Substitutions in a minibinder against a bacterial anti-sigma factor antagonist

The starting design was a 74-residue helical minibinder that could not be placed reliably on its target, a bacterial anti-sigma factor antagonist. All structures and binding effects described here were computed, not measured.

Target sequence: MSSHIKESSLQDGKIQVLKLKGNFVGGDETDELQNTIKKLSEEGNLKLVIDLGEVSYLNSSALGVLISAHANYTKREGKVKLCQLNKNLENLFVITKLSLIFDTYPSEMEAVASFSD

Starting binder sequence: NDEEDTGLEEGAYYRFFIKANREEREEFMRLFDRIVKLANRLVAEEDEEEKRRLRREIRGLYGEIDRLIERVMQ

Predicted structure:
């Protein structure tokens, strides 16, 4: 069981949710995130929600993992959605222009609901 | 303005990461790493003159990213 990533699934496994906790700064925790997303992708998941509500800090390595996940999911006509960014993370995403790439939502519920549009 | 200020758009990141080779991705990540470090400093900075300097540096680095993306996508 990871102390940095909690996995859950919804709608009979169609939607996977990853709840991240702590700092993601290019160490083992970031490698674990990359590997978890790779596993879900290889299992055929097309709808991924990443909940950042307990994330304090993301460095470039962590953001690179998210960008790569977006590209991989988009290639397979799937989607990665983010939720619960705190104010610092929202600002980071604006400054780094990642707000132009990612759909972000105030809550997991809203992110999940967005797949039904 | 959301497309023109940096030359970045939603599709540019996606298309770049699909087409780029290992060396081109590494060059992007080096530039992006510098941007993220400056962005984290900017978020915490209180001095207006230093904020302006950090913003200029970030803008310059996005200029370099734009040129890299253009090379890969042509």
């Amino acid at each position: 069981m990871s102390s940095h990533i909690k996995e859950s699934s919804l709608q009979d496994g169609k939607i996977q949710v990853l709840k991240l906790k702590g700092n993601f700064v290019g160490g083992d925790e970031t490698d674990e995130l990359q590997n978890t997303i790779k596993k879900l992708s290889e299992e055929g998941n097309l709808k991924l929600v990443i909940d950042l509500g307990e994330v304090s800090y993301l460095n470039s390595s962590a953001l690179g993992v998210l960008i790569s996940a977006h590209a991989n999911y988009t290639k397979r006509e799937g989607k990665v959605k983010l939720c619960q960014l705190n104010k610092n993370l929202e600002n980071l995403f604006v400054i780094t222009k990642l707000s132009l790439i990612f759909d972000t939502y105030p809550s997991e519920m809203e992110a999940v609901a967005s797949f039904s549009d | 303005n959301d497309e023109e200020d940096t030359g970045l758009e939603e599709g540019a990141y996606y298309r770049f990461f699909i087409k780029a080779n290992r060396e081109e991705r590494e060059e992007f990540m080096r530039l992006f790493d510098r941007i993220v470090k400056l962005a984290n400093r900017l978020v915490a900075e209180e001095d207006e003159e230093e904020k302006r300097r950090l913003r200029r540096e970030i803008r310059g680095l996005y200029g370099e990213i734009d040129r890299l993306i253009e090379r890969v996508m042509q």

Each variant was built from, and compared with, the best design so far, called the incumbent. Residues belong to the binder unless identified as the target's.

1. Introducing isoleucine in place of Val36 and serine in place of Val43 decreased the binder's predicted affinity. One helix 2 side chain grew while the other became small and polar. Neither design had a dependable placement, so contacts could not explain the loss.

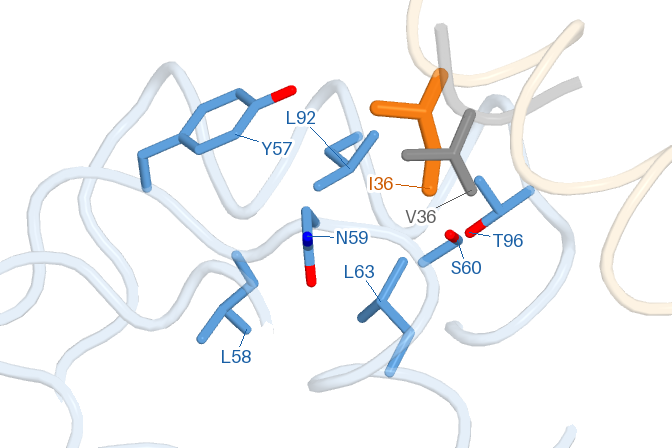
Isoleucine in place of Val36, with the old side chain in gray, the new one in orange and target residues, including Ser60 and Leu63, in blue. Each close-up shows one of several predicted models, with close polar atoms joined by dashes; the text goes by what most predictions agree on, which may be fewer bonds.

2. Once isoleucine was introduced in place of Glu10 and serine in place of Phe32, the modelled interaction weakened. A loop lost a negative charge and helix 2 lost an aromatic ring. Serine offers far less surface to bury than phenylalanine, which may have mattered, but the binding geometry remained uncertain.

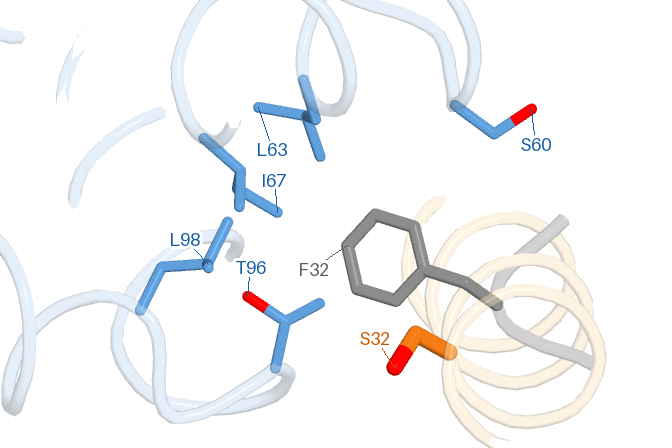
Serine in place of Phe32, shown with target Leu63, Ile67, Thr96 and Leu98.

3. With phenylalanine in place of Tyr13 and methionine in place of Phe32, computed affinity sank below the incumbent's. Helix 1 gave up a hydroxyl able to form hydrogen bonds, and helix 2 traded a rigid ring for a flexible chain. No reliable contacts were available to explain the result.

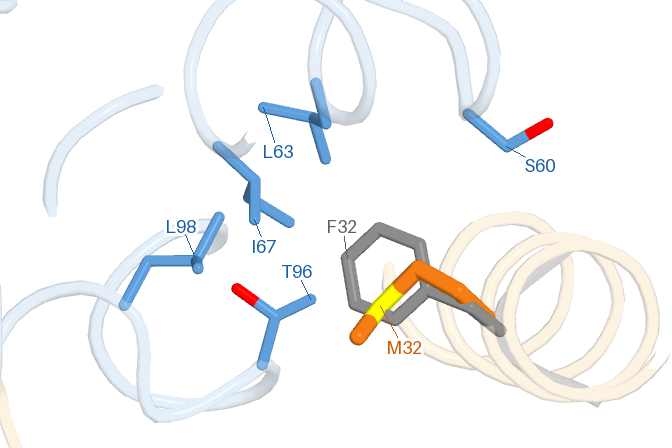
Methionine in place of Phe32, shown with target Leu63, Ile67, Thr96 and Leu98.

4. The binding prediction for leucine in place of Ala39 and tyrosine in place of Ile58 was a loss. The added bulk on helices 2 and 3 may have been hard to accommodate, although the complex was too uncertain to show crowding.

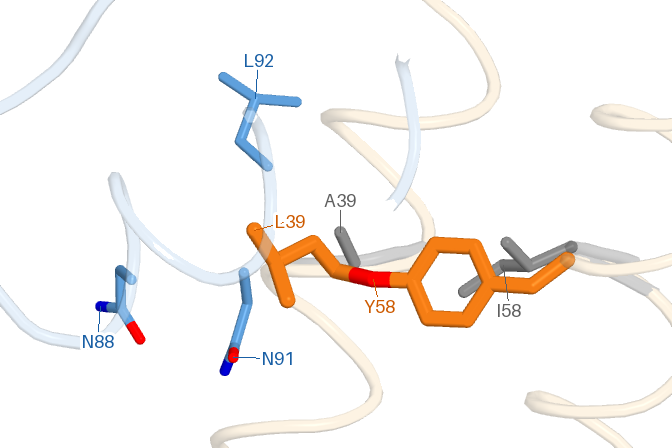
Leucine in place of Ala39 and tyrosine in place of Ile58, with target Asn88, Asn91 and Leu92 and the old binder overlaid on the new pose.

5. Introducing glutamine in place of Val36 and tryptophan in place of Leu42 lowered the expected affinity. Aliphatic side chains on helix 2 gave way to a polar amide and a large ring system. The binder still lacked a settled position, leaving the cause open.

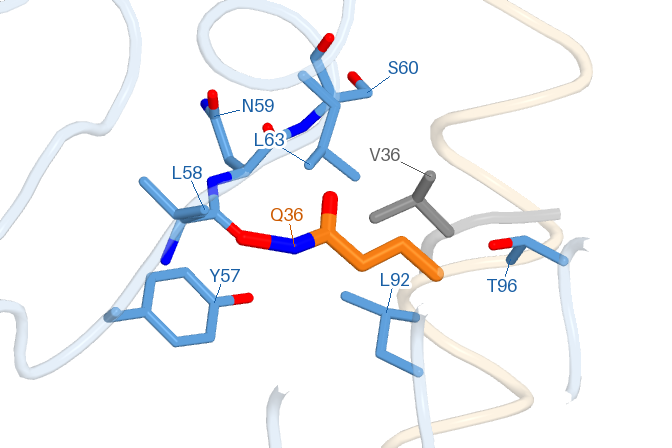
Glutamine in place of Val36, shown with target Tyr57, Ser60 and Leu63.

6. Once phenylalanine stood in place of Ala39 and tryptophan in place of Tyr62, the predicted interaction weakened. Helices 2 and 3 again carried larger side chains. Extra aromatic surface was evidently not enough to anchor the binder, whose placement stayed unresolved.

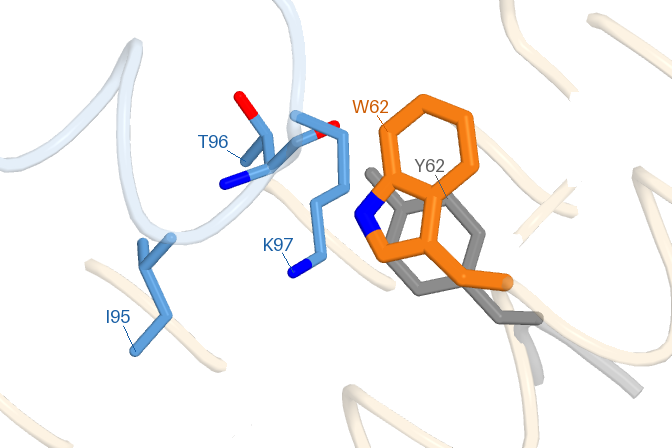
Tryptophan in place of Tyr62, shown with target Ile95, Thr96 and Lys97.

7. The variant with isoleucine in place of Glu10 and glutamate in place of Ala39 fell below the incumbent in modelled affinity. In effect, a negative charge moved from the loop to helix 2. Glutamate is costly to bury, but no trustworthy structure showed whether that applied here.

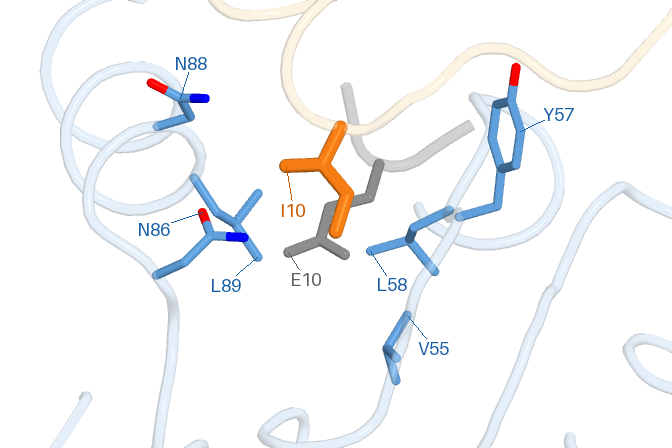
Isoleucine in place of Glu10, with target Tyr57, Asn88 and Leu89 and the old binder overlaid on the new pose.

8. For isoleucine in place of Phe32 and glutamate in place of Ala39, the computed result was a loss of binding. Contacts again gave no explanation. Every variant altering either helix 2 residue had fared worse, suggesting that the ring and the small side chain suited their positions, though neither was changed alone.

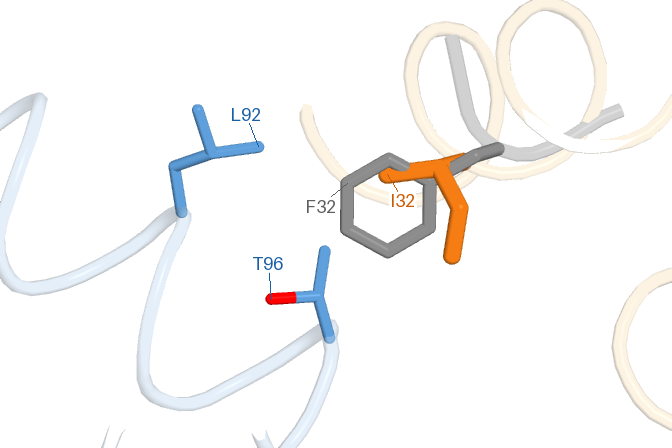
Isoleucine in place of Phe32, with target Leu92 and Thr96 and the old binder overlaid on the new pose.

9. Introducing histidine in place of Val36 and phenylalanine in place of Tyr62 reduced predicted affinity. Helix 2 gained a polar ring and helix 3 lost a hydroxyl, with no well-defined interface from which to judge either. The starting design remained the incumbent.

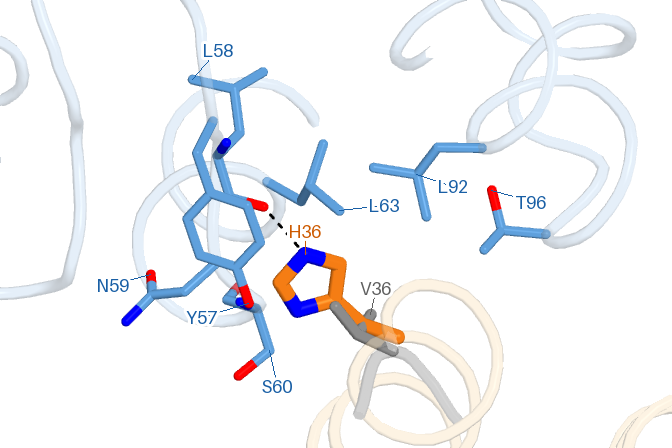
Histidine in place of Val36, shown with target Tyr57, Ser60 and Leu63.

10. Once tryptophan was introduced in place of Leu8 and threonine in place of Tyr14, the modelled interaction strengthened. The binder now took up a definite position. On helix 1, Thr14 formed a hydrogen bond to target His70 and rested against target His70 and Thr74, while Trp8 in the loop only grazed target Leu100. Threonine's compact pairing of hydroxyl and methyl groups plausibly suited this partly polar patch, but the substitutions were not tested separately. Both were carried forward.

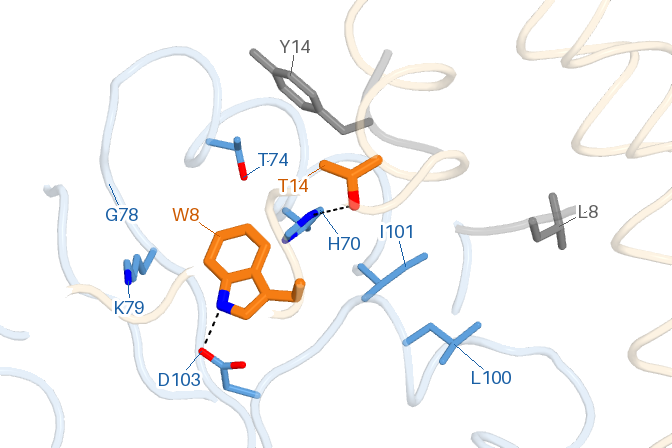
Threonine in place of Tyr14 and tryptophan in place of Leu8, shown with target His70, Thr74, Leu100 and Ile101.

11. With leucine in place of Tyr62 and alanine in place of Asp66, predicted affinity rose far above the incumbent's. On helix 3, Tyr62 had hydrogen-bonded to the backbone of target Ile95 and Thr96 and lain against target Thr96 and Lys97. Leu62 kept only the lysine contact, and position 66 had no persistent target contact before or after. Elsewhere, Thr14 gained packing with target Ala71, Phe28 with target Ile67, and Phe32 with target Ser60. Leucine and alanine both favor helices, so the pair may have steadied the fold and let the other helices seat more closely. This variant became the incumbent.

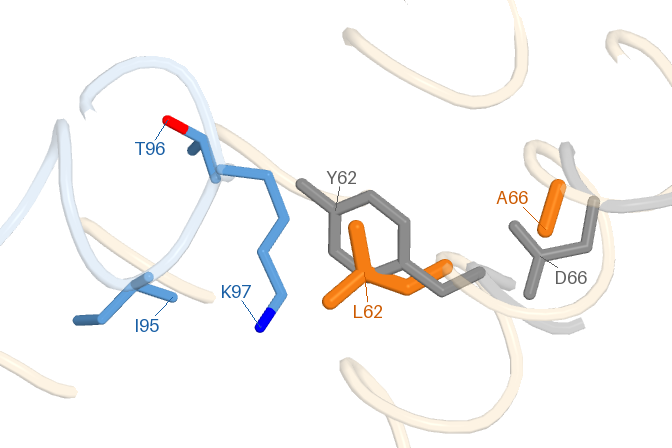
Leucine in place of Tyr62 and alanine in place of Asp66, shown with target Ile95, Thr96 and Lys97.

12. The binding prediction for phenylalanine in place of Thr14 and arginine in place of Asn40 was a large loss. Phe14 lay against target Ala71, Thr74 and Lys75 but lacked threonine's hydrogen bond and packing with target His70. On helix 2, Arg40 preserved the hydrogen bond and packing with target Tyr57, reached target Leu92 and bonded to the backbone of target Leu58. Meanwhile, Tyr13 parted from target Lys97 and Met29 from target Ser60. The larger side chains may have shifted the binder, costing more than their new contacts returned. Neither was kept.

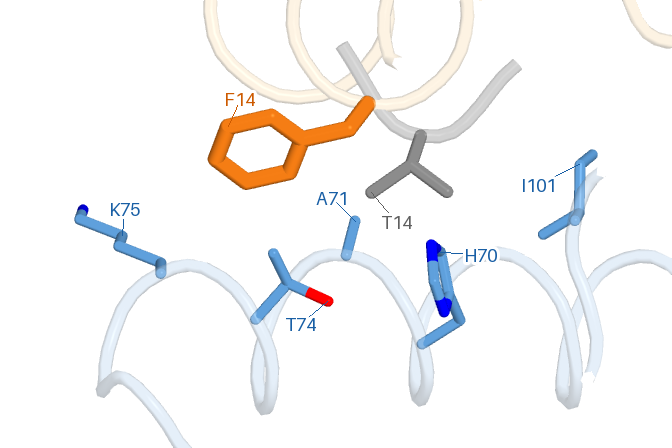
Phenylalanine in place of Thr14, shown with target His70, Ala71, Thr74 and Lys75.

13. Introducing glutamine in place of Gly11 and isoleucine in place of Val43 increased computed affinity. In the loop, Gly11 had only brushed target Leu100, whereas Gln11 packed against target Ile101. On helix 2, Val43 had touched target Asn88, whereas Ile43 met target Asn91, Leu92 and Ile95. Better coverage of hydrophobic surface probably outweighed the packing lost between Phe32 and target Ser60 and between Asn40 and target Tyr57. Both substitutions were retained.

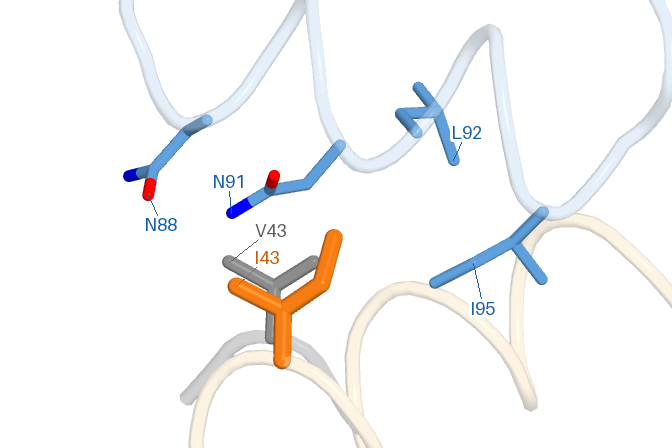
Isoleucine in place of Val43, shown with target Asn88, Asn91, Leu92 and Ile95.

14. Once leucine stood in place of Ala12 and aspartate in place of Met29, the predicted interaction weakened. Position 12 on helix 1 made no lasting target contact in either form. Met29 on helix 2 had covered target Ser60 and Gly64, but the shorter, charged aspartate engaged neither. Phe32 and Asn40 recovered their lost packing, yet Gln11 separated from target Ile101, Tyr13 from target Ile67, and Ile18 from target Ala71. The missing methionine contacts and the loosening around helix 1 may both have contributed. The incumbent stood.

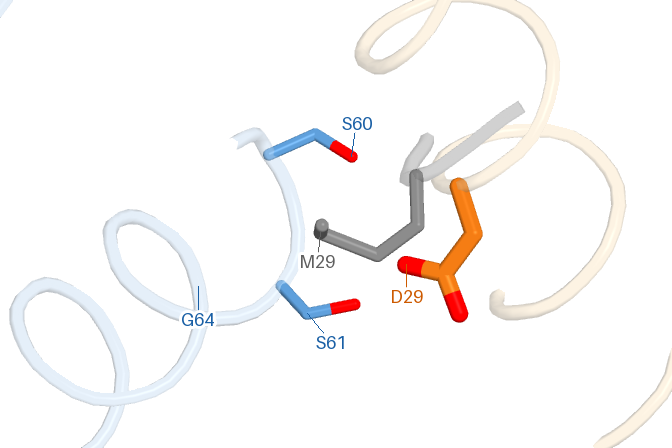
Aspartate in place of Met29, shown with target Ser60, Ser61 and Gly64.

15. With glutamine in place of Tyr13 and aspartate in place of Thr14, modelled affinity sank far below the incumbent's. Tyr13 had nestled among target Ile67, Lys97, Leu98 and Ile101 and hydrogen-bonded to the backbone of target Thr96. Gln13 reached only target Ile101, which Gln11 no longer touched. Asp14 hydrogen-bonded to target His70 and Thr74 but lost threonine's packing against the histidine. Glu10 gained a hydrogen bond and packing with target His70, and Phe32 regained target Ser60. The added polar contacts apparently could not replace the lost packing, and the pair was not carried forward.

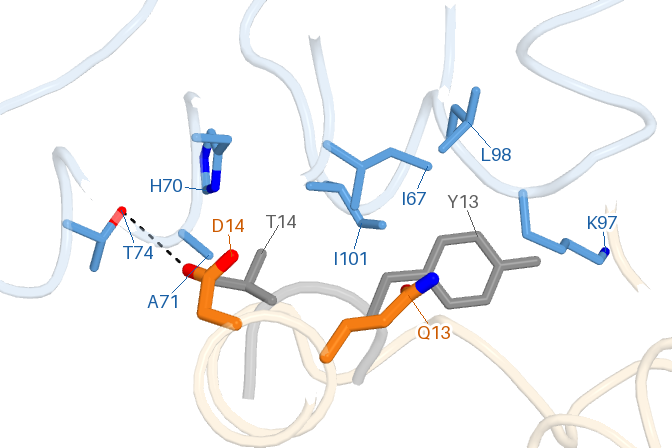
Aspartate in place of Thr14 and glutamine in place of Tyr13, shown with target Ile67, His70, Thr74, Leu98 and Ile101.

16. For tyrosine in place of Glu10 and leucine in place of Met29, the binding prediction was essentially no change. Tyr10 rested on target Leu100, which Glu10 had only skimmed. Leu29 gave up methionine's contact with target Ser60 and scarcely reached target Gly64. The gain in the loop may have offset the loss on helix 2, and the incumbent was kept.

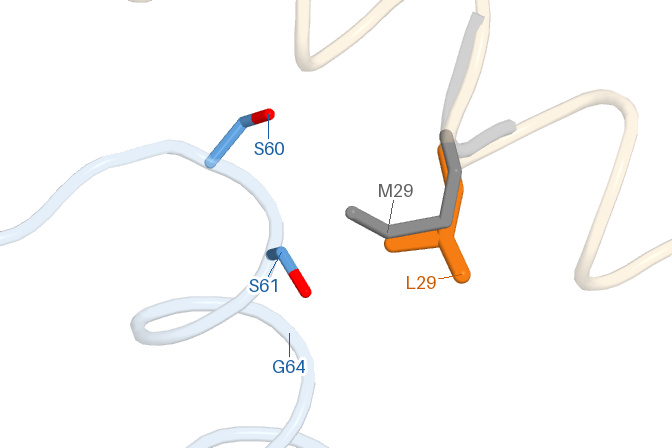
Leucine in place of Met29, shown with target Ser60, Ser61 and Gly64.

The best design overall was variant 13, which had a confidently modelled interface and was predicted to bind far better than the start. It carried tryptophan in place of Leu8, glutamine in place of Gly11, threonine in place of Tyr14, isoleucine in place of Val43, leucine in place of Tyr62 and alanine in place of Asp66.

Final binder sequence: NDEEDTGWEEQAYTRFFIKANREEREEFMRLFDRIVKLANRLIAEEDEEEKRRLRREIRGLLGEIARLIERVMQ

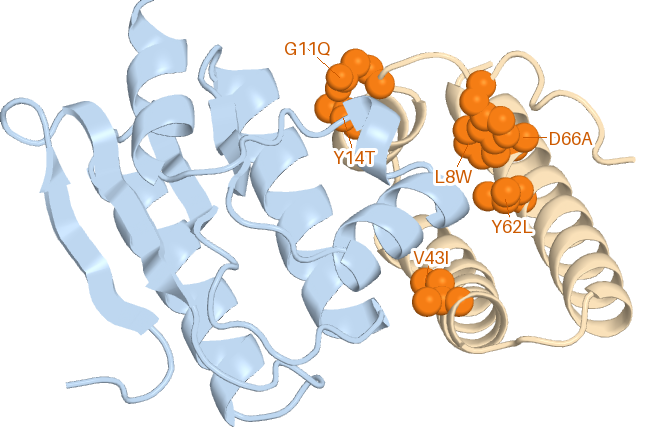
The final complex, with the target in pale blue, the binder in pale orange and side chains that differ from the start as orange spheres.

The predictions favored a binder that covered the target's hydrophobic Leu63, Ile67 and Leu98 with aromatic side chains, supplied by Tyr13, Phe17, Phe28 and Phe32. Aliphatic residues extended this core: Val36 against target Ser60 and Leu63, and Ala39, Ile43 and Ile58 around target Ile95. A long nonpolar side chain at position 29 reached target Ser60 and Gly64, glutamine at 11 reached target Ile101, and leucine at 62, paired with alanine at 66, lay against target Lys97. That lysine also met Trp8 and formed a salt bridge with Asp5. Compact polar residues supplied hydrogen bonds, from Thr14 to target His70, Asp33 to target Ser60 and Asn40 to target Tyr57.

Because substitutions came in pairs, preferences at single positions remained inferences. Within that limit, the predictions disfavored removing the ring at 13 or 32, placing a ring or a negative charge at 14, putting aspartate at 29, and enlarging the side chain at 36 or 39. Variants that added hydrogen bonds while giving up packing at positions 13 and 14 were predicted to bind far worse.